The residue that stood out at this site was a tyrosine, set in a loop of the target beside a patch of leucine and alanine on neighbouring helices. It offered an aromatic ring and a hydroxyl, so a binder could meet it with greasy contact, a hydrogen bond, or both. The target was the regulatory protein RecX, possibly one domain of it, and the binder was a 94-residue helical miniprotein. Everything noted here, structures and outcomes alike, was computed by a structural model; the effects are plausible, but none was checked at the bench.

Target sequence: MKPRLSLKGRGLQILAQREHSRSELRRKLMVHARKPAGEGEAPVDEDTAAEQVDTVLDWLQANRYLSEERFVESRIHVRAARYGNLRIKQELAQHGVALSAEVADQLKGSEAARAREVWARKFGEPPQDAAERARQMRFLAARGFSGEAIRRALQGAADEDT
Starting binder: MSERARAIKNEELRVTLADALADLRKAIEASGGDKELSAEVDKIEEMAKTATLDTAEDILKAVESIIDSRKLSKSVAKKLYSMRDYLKDVIASA

Structure prediction before any mutation:
Amino acid sequence: MKPRLSLKGRGLQILAQREHSRSELRRKLMVHARKPAGEGEAPVDEDTAAEQVDTVLDWLQANRYLSEERFVESRIHVRAARYGNLRIKQELAQHGVALSAEVADQLKGSEAARAREVWARKFGEPPQDAAERARQMRFLAARGFSGEAIRRALQGAADEDT
Amino acid sequence: MSERARAIKNEELRVTLADALADLRKAIEASGGDKELSAEVDKIEEMAKTATLDTAEDILKAVESIIDSRKLSKSVAKKLYSMRDYLKDVIASA
């Protein structure tokens, strides 16, 4: 017999778990808004639900509970140890979010070192022939590392082996 | 629990209690506007404005005191039971 959370309450509950983009939280709040407020009640119509959700999102953003900047920082923190910049940018673009020039420069500057760390964890040995080199490069490319970052990561491995 | 997560949960608690108290006041007015009950709800409302996970148990005790000590209309009782059950869930999850 607990009260059903309001849209604000639900939004705060969701954000307490982790950072969200506005678009991601909007989708979750729309699901909540479409549910009947009580047993036997009709659902709120789509336009009314959207208006209420957008009002709550504005409130959450104005009070800094919702932040695009923190979402970007959190996503990069989670992804950068395992993925290249192409994958990170693709994920953010799905949220309608782009990197600032400063953050993009930081990620570009670190990509080769990150690729080398992923390479070291997965392989740890320089490729012994061209077929193995191509396999290693394809693995790193699948994780979204740029060709330049991959070449630099593998070049460092060869230099250490000599 | 992170400091950010705790702060957001404190705000969730305050928002949810404010909404529940507004509904409770509507039920009290619809049931004849009991002035003594309204005054007790005022005290809970003041506690709710600054509610945190640390003070949730005190608010629960105040809600339970009203439930145990008064004859309540069905609609008013239902609102108080909802608030009690919410607070118990918050405390259990803390």

The tyrosine was the target's Y65. Around it lay L12, L15 and A16, with K8, G9, Q13 and W59 close by and the flexible start of the chain, M1 to S6, further along. The binder's helix 1 covered the helical patch: I8 sat on L12, L15, A16 and Y65, E11 met L12 and Y65, and R4 paired with the target's E19. Its helix 4 lay against M1, K2 and P3. This design was the first incumbent, and each mutant was compared with the incumbent of the moment.

The first mutant combined I8→Q and T16→S, both on the binder's helix 1. I8 covered the target's L12, L15, A16 and Y65, while T16 touched L5. If the binder takes on I8→Q with T16→S, its predicted engagement with the target will likely be badly impaired. The model settled on no reliable placement, so there were no new contacts to read. Glutamine's polar end probably suited the greasy patch poorly, though the pair left each mutation's share unknown. The incumbent stayed.

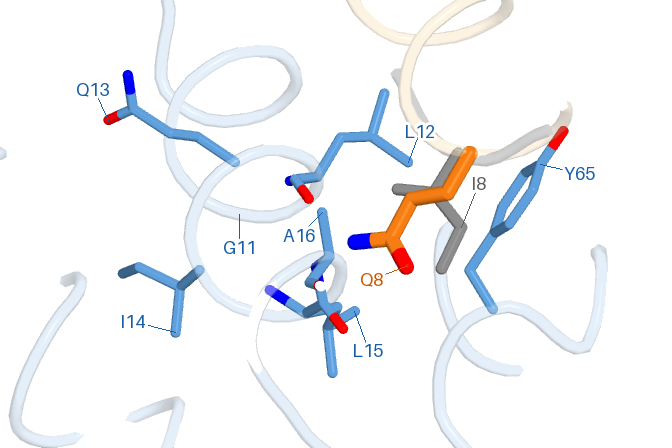
I8→Q laid onto the earlier pose, with the old side chain gray, the new one orange and the target's L12, L15, A16 and Y65 among the residues in blue. Dashes in these pictures mark polar contacts in a single prediction; the text counts only contacts that most of the models share.

Next came K9→S alone. K9, on helix 1, rested against the target's A16. With K9→S, the binder was predicted to hold the target much less firmly. Its placement became uncertain and no contact could be assigned to S9. Serine is far shorter than lysine and carries no charge, so lost reach may have contributed, but one contact with A16 hardly explained so large a drop. The incumbent was kept.

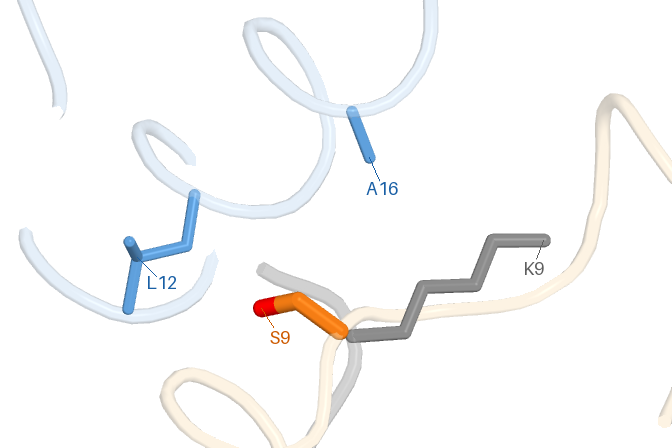
K9→S laid onto the earlier pose, beside the target's L12 and A16.

The following mutant carried I8→V and E12→D, each a trim of one carbon. I8 sat on L12, L15, A16 and Y65 of the target; E12, one turn along the same helix, covered G9, L12 and Q13. For the I8→V, E12→D variant, predicted affinity relative to the incumbent falls, and by a wide margin. Neither new side chain could be placed with confidence. Shorter side chains at two contact points may have filled the surface less well, but the test could not say which mattered more. The incumbent was unchanged.

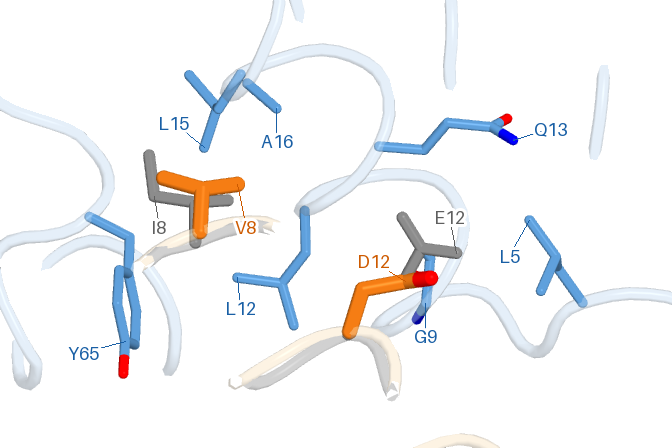
E12→D and I8→V laid onto the earlier pose, near the target's G9, L12, Q13, L15, A16 and Y65.

E12→T was then made by itself. The glutamate it replaced lay over the target's G9, L12 and Q13. Once E12→T is made, the modelled interaction with the target is severely undermined. No dependable pose came back, so T12's contacts stayed unknown. Threonine is shorter than glutamate and uncharged; lost reach across this stretch was the likelier reading, though unproven. The mutation was not carried forward.

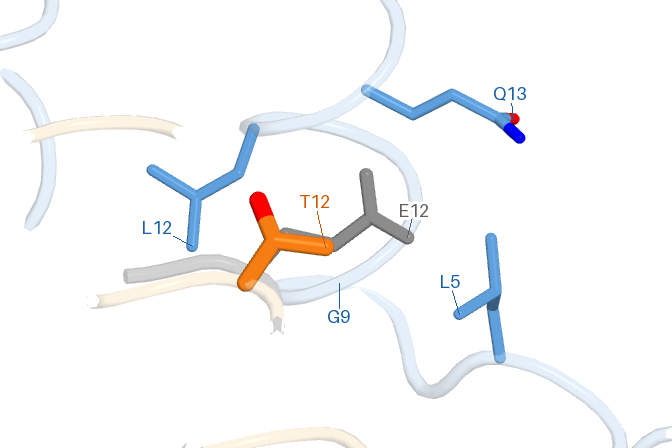
E12→T at the target's G9, L12 and Q13, with L5 also drawn.

Another pair joined R4→I on helix 1 to Y86→Q on helix 4. R4 hydrogen-bonded to the backbone of the target's L15 and Y65 and formed a salt bridge with E19, although the target's R70, also positive, was near. Y86 rested on P3. Versus the incumbent, the R4→I, Y86→Q variant is probably an equally good binder, by prediction. The binder sat differently in this model: I4 lay on L12, L15, A16 and Y65, while Q86 had no lasting contact. The isoleucine's greasy contacts may have made up for the lost polar ones. With no gain, the incumbent remained.

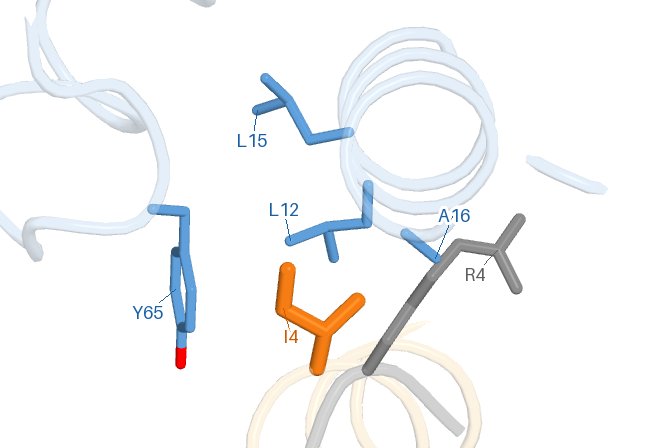
R4→I in its new pose with the old binder laid over it, by the target's L12, L15, A16 and Y65.

The next mutant paired E12→S with the same Y86→Q. E12 still covered G9, L12 and Q13 of the target, and Y86 still touched P3. Tried E12→S with Y86→Q; binding to the target drops sharply, per model. Neither S12 nor Q86 could be given a trustworthy position. Serine, like threonine, is too short to replace glutamate's reach, which may again have counted, but the pair did not isolate it. The incumbent held its place.

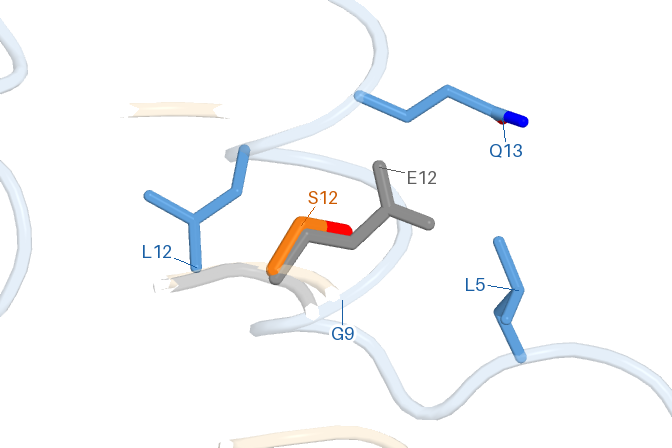
E12→S facing the target's G9, L12 and Q13, with L5 nearby.

E11→A and T16→V were tried together. E11 touched the target's L12 and Y65 and hydrogen-bonded to Y65; T16 touched L5. If the binder takes on E11→A and T16→V, its predicted engagement with the target will likely be enhanced. A11 kept contact with L12 and Y65 but gave up the hydrogen bond, and V16 stayed on L5. R4's bond to the backbone of L15 and E12's contact with G9 also went. The contact list therefore did not explain the gain; removing a charge from a largely greasy spot was one possible reason. Both mutations were carried forward in a new incumbent.

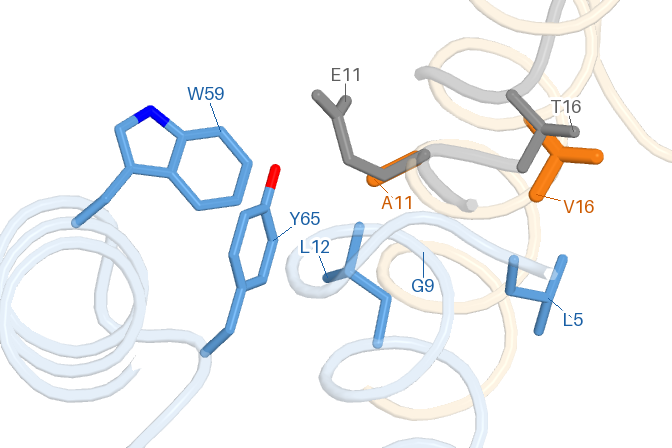
E11→A and T16→V, with the target's L5, L12 and Y65 among the residues drawn.

On that background, E12→P was combined with D19→M. E12 now touched the target's L12 and Q13, and D19, further down helix 1, hydrogen-bonded to S6. With E12→P and D19→M, the binder was predicted to hold the target far less firmly. The model gave no firm placement for either residue. Proline fits poorly within a helix, so helix 1 may have been disturbed, while methionine could not replace aspartate's charge. The two effects were not separated, and the incumbent stayed.

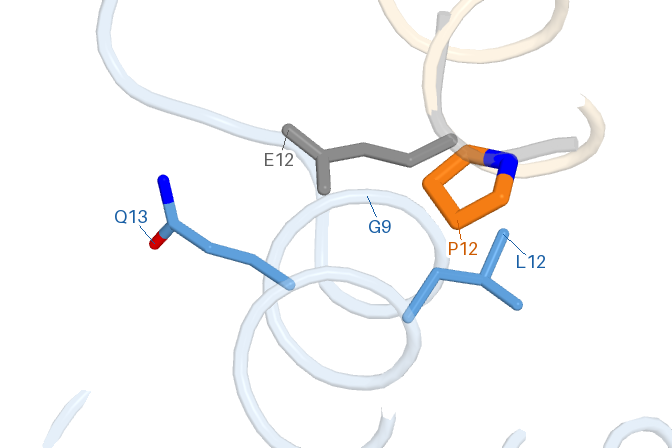
E12→P laid onto the earlier pose, by the target's G9, L12 and Q13.

A5→R and I8→F came next. A5 made only marginal contact with the target's A16; I8 covered L12, L15, A16 and Y65. For the A5→R, I8→F variant, predicted affinity relative to the incumbent rises. R5 hydrogen-bonded to the target's Q17, and F8 kept all four of I8's partners. R4 regained its bond to the backbone of L15, added one to the backbone of R18 and touched R18 itself, while E12 lost Q13 and V16 lost L5. A larger, aromatic side chain on the greasy patch plausibly helped, as did the new polar contact; the pair did not divide the credit. Both mutations went into the new incumbent.

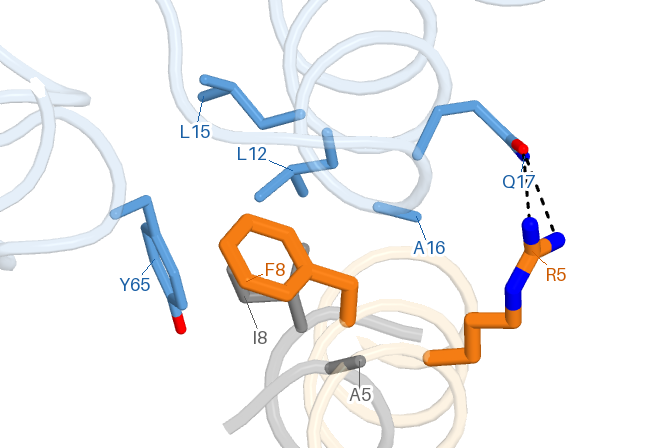
I8→F and A5→R, facing the target's L12, L15, A16, Q17 and Y65.

F8→A was then tested with D89→E. F8 lay across L12, L15, A16 and Y65 of the target; D89, on helix 4, came only marginally near K2. Once F8→A and D89→E are made, the modelled interaction with the target is gravely undermined. No secure pose emerged for either position. Alanine is much smaller than phenylalanine and would have left much of the patch uncovered, the likelier cause, since D89→E kept its charge. The incumbent was retained.

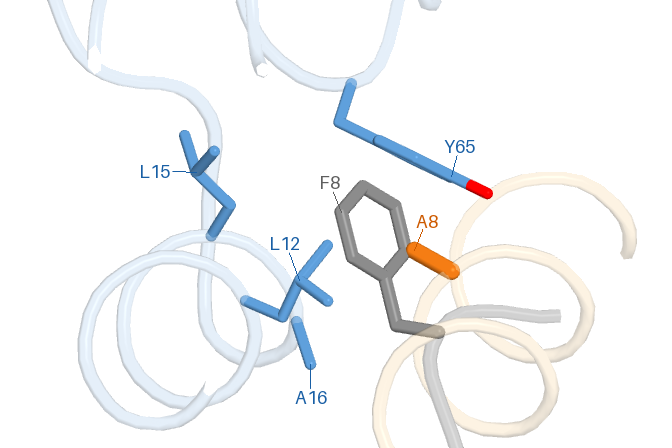
F8→A at the target's L12, L15, A16 and Y65.

A milder trim, F8→V, was joined to S82→A on helix 4. F8 had the same four partners, and S82 had no lasting contact. Versus the incumbent, the F8→V, S82→A variant is probably an equally good binder, by prediction. V8 kept L12, L15 and A16 but lost Y65, and A82 touched P3. R4 gave up its bonds to the backbone of L15 and R18 and moved against R70, while E12 regained Q13 and V16 regained L5. Valine is still greasy, and the gains elsewhere may have balanced the losses. Neither mutation was kept.

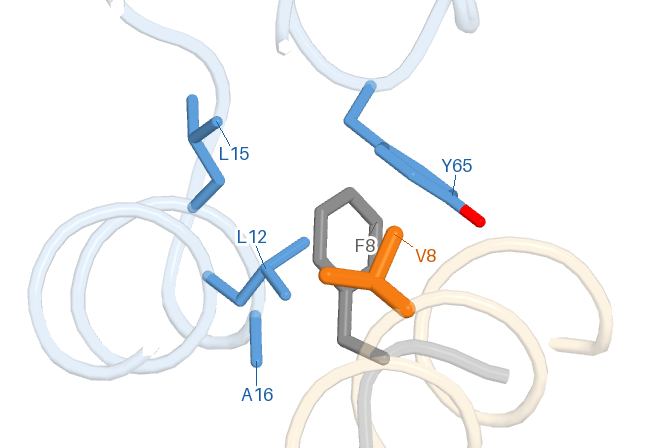
F8→V beside the target's L12, L15, A16 and Y65.

A7→W was made alone. A7, next to F8 on helix 1, had no lasting contact with the target. Tried A7→W; binding to the target rises, per model. W7 lay against Y65. A broad aromatic side chain meeting an aromatic partner was the probable reason, and here the gain belonged to a single mutation. It was carried forward, giving a new incumbent.

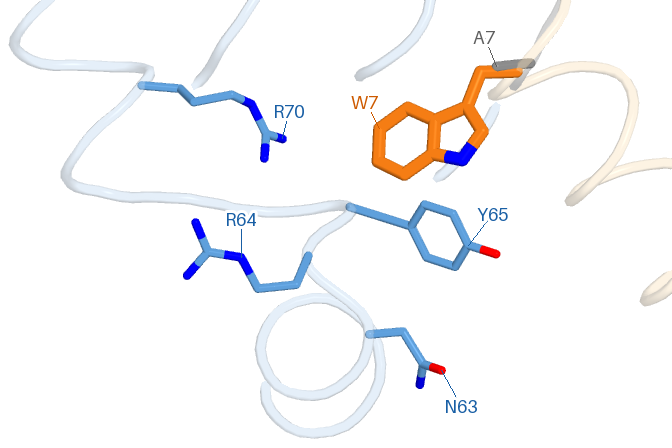
A7→W near the target's Y65, with N63, R64 and R70 also drawn.

The next mutant set A11→E beside E12→L. A11 touched the target's L12 and Y65, and E12 touched L12. If the binder takes on A11→E and E12→L, its predicted engagement with the target will likely be impaired, plainly though not drastically. E11 kept both contacts and added a hydrogen bond to Y65, and the binder's L12 reached the target's G9 and L12, but V15 lost W59. Placing a charge against a greasy area may have cost more than the bond returned; the pair left this open. The incumbent stood.

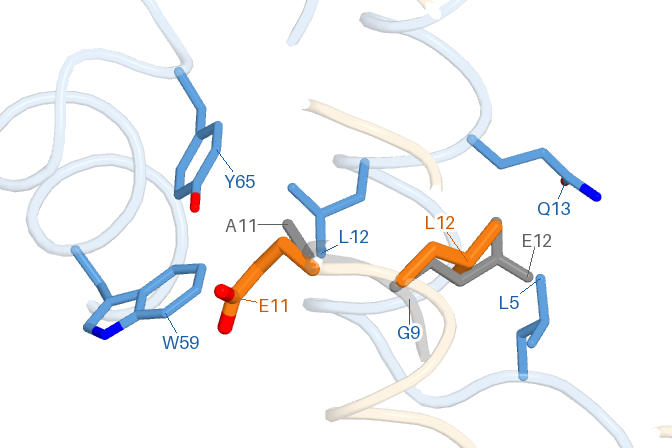
E12→L and A11→E, with the target's G9, L12, W59 and Y65 among the residues drawn.

A11→E appeared again, now with S82→A. A11 rested on the target's L12 and Y65, while S82 made only slight contact with K2 and P3. With A11→E and S82→A, the binder was predicted to hold the target much less firmly. E11 again touched L12 and Y65 and hydrogen-bonded to Y65, and A82 touched P3. On contacts alone this looked no poorer, so the drop went unexplained; a charge near the target's L12 remained a suspect. Neither mutation was adopted.

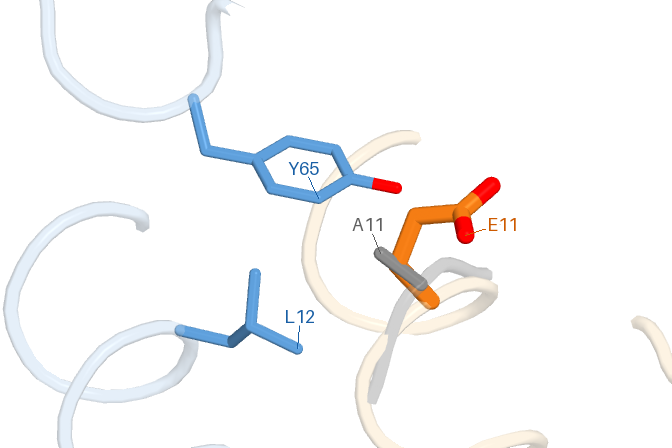
A11→E facing the target's L12 and Y65.

R4→T and R14→D followed. R4 hydrogen-bonded to the backbone of the target's L15 and R18, touched R18 and E19, and formed a salt bridge with E19; R14 hydrogen-bonded to Y65. For the R4→T, R14→D variant, predicted affinity relative to the incumbent falls steeply. Neither T4 nor D14 kept a lasting contact, and E12 lost L12. Threonine has neither arginine's length nor its charge, and aspartate is short with the opposite charge, so lost polar contacts plausibly explained the fall, in unknown proportion. The incumbent stayed.

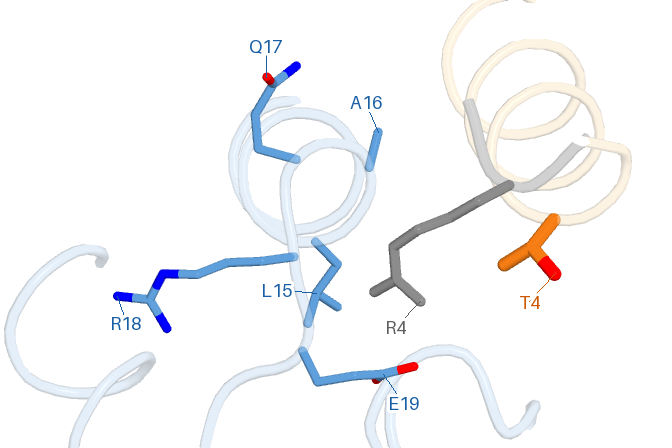
R4→T near the target's L15, R18 and E19, with A16 and Q17 also drawn.

D89→S was tried alone. D89, on helix 4, came only marginally near the target's K2. Once D89→S is made, the modelled interaction with the target is preserved as in the incumbent. S89 had no lasting contact. So little had been touching K2 that losing the charge probably cost little. With no gain, the mutation was left out.

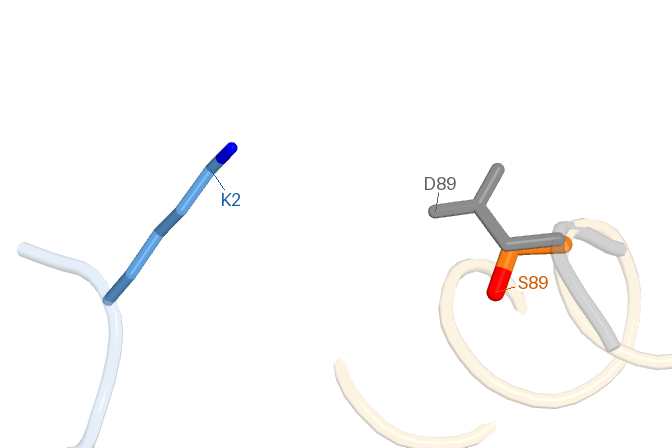
D89→S by the target's K2.

A11→E was also made by itself, replacing the alanine that rested on the target's L12 and Y65. Versus the incumbent, the A11→E variant is probably the weaker binder, with a large predicted drop. E11 kept both contacts and gained a hydrogen bond to Y65, so counting contacts would have misled. The likelier reading was the cost of setting a charged side chain against a greasy surface. The alanine was kept.

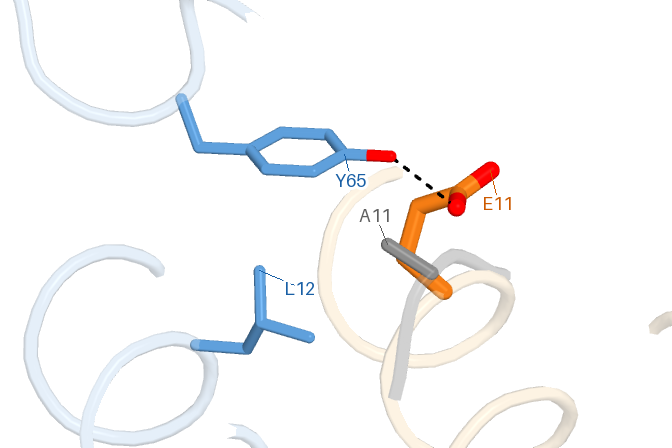
A11→E at the target's L12 and Y65.

The incumbent created by A7→W was never displaced and ended as the overall best, predicted to bind far better than the start. It carried A5→R, A7→W, I8→F, E11→A and T16→V.

Final binder: MSERRRWFKNAELRVVLADALADLRKAIEASGGDKELSAEVDKIEEMAKTATLDTAEDILKAVESIIDSRKLSKSVAKKLYSMRDYLKDVIASA

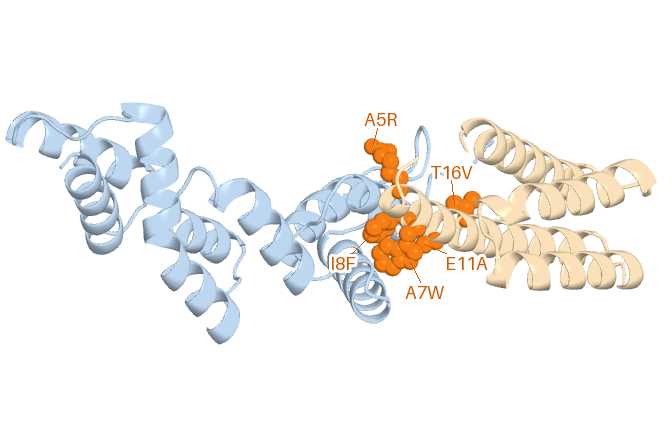
The whole complex, target pale blue and binder pale orange, with the side chains that differ from the start as orange spheres.

In the final model, helix 1 carried nearly all of the interface, and helix 4 kept only K78 against the target's M1. The predictions favored a large greasy side chain at binder position 8, over L12, L15, A16 and Y65: phenylalanine served well, valine gave mixed results in pairs, and glutamine and alanine accompanied large losses. They favored tryptophan at 7, against Y65, and small, uncharged alanine at 11, where glutamate alone was costly despite its extra bond.

Glutamate was best left at 12, since threonine alone failed and every paired replacement there fared worse. Lysine was best left at 9, for reasons the contacts did not settle. Arginine at 4 suited E19 and the nearby backbone, and arginine at 14 suited Y65, though their loss was tested only together; isoleucine at 4 held level in a different pose. D19's bond to S6 also seemed worth keeping, on weaker evidence. Helix 4 looked more forgiving, most clearly at 89, where serine cost nothing. What the predictions warned against was a charge at 11, a short or polar side chain at 8, and trusting an added hydrogen bond to outweigh a poor fit.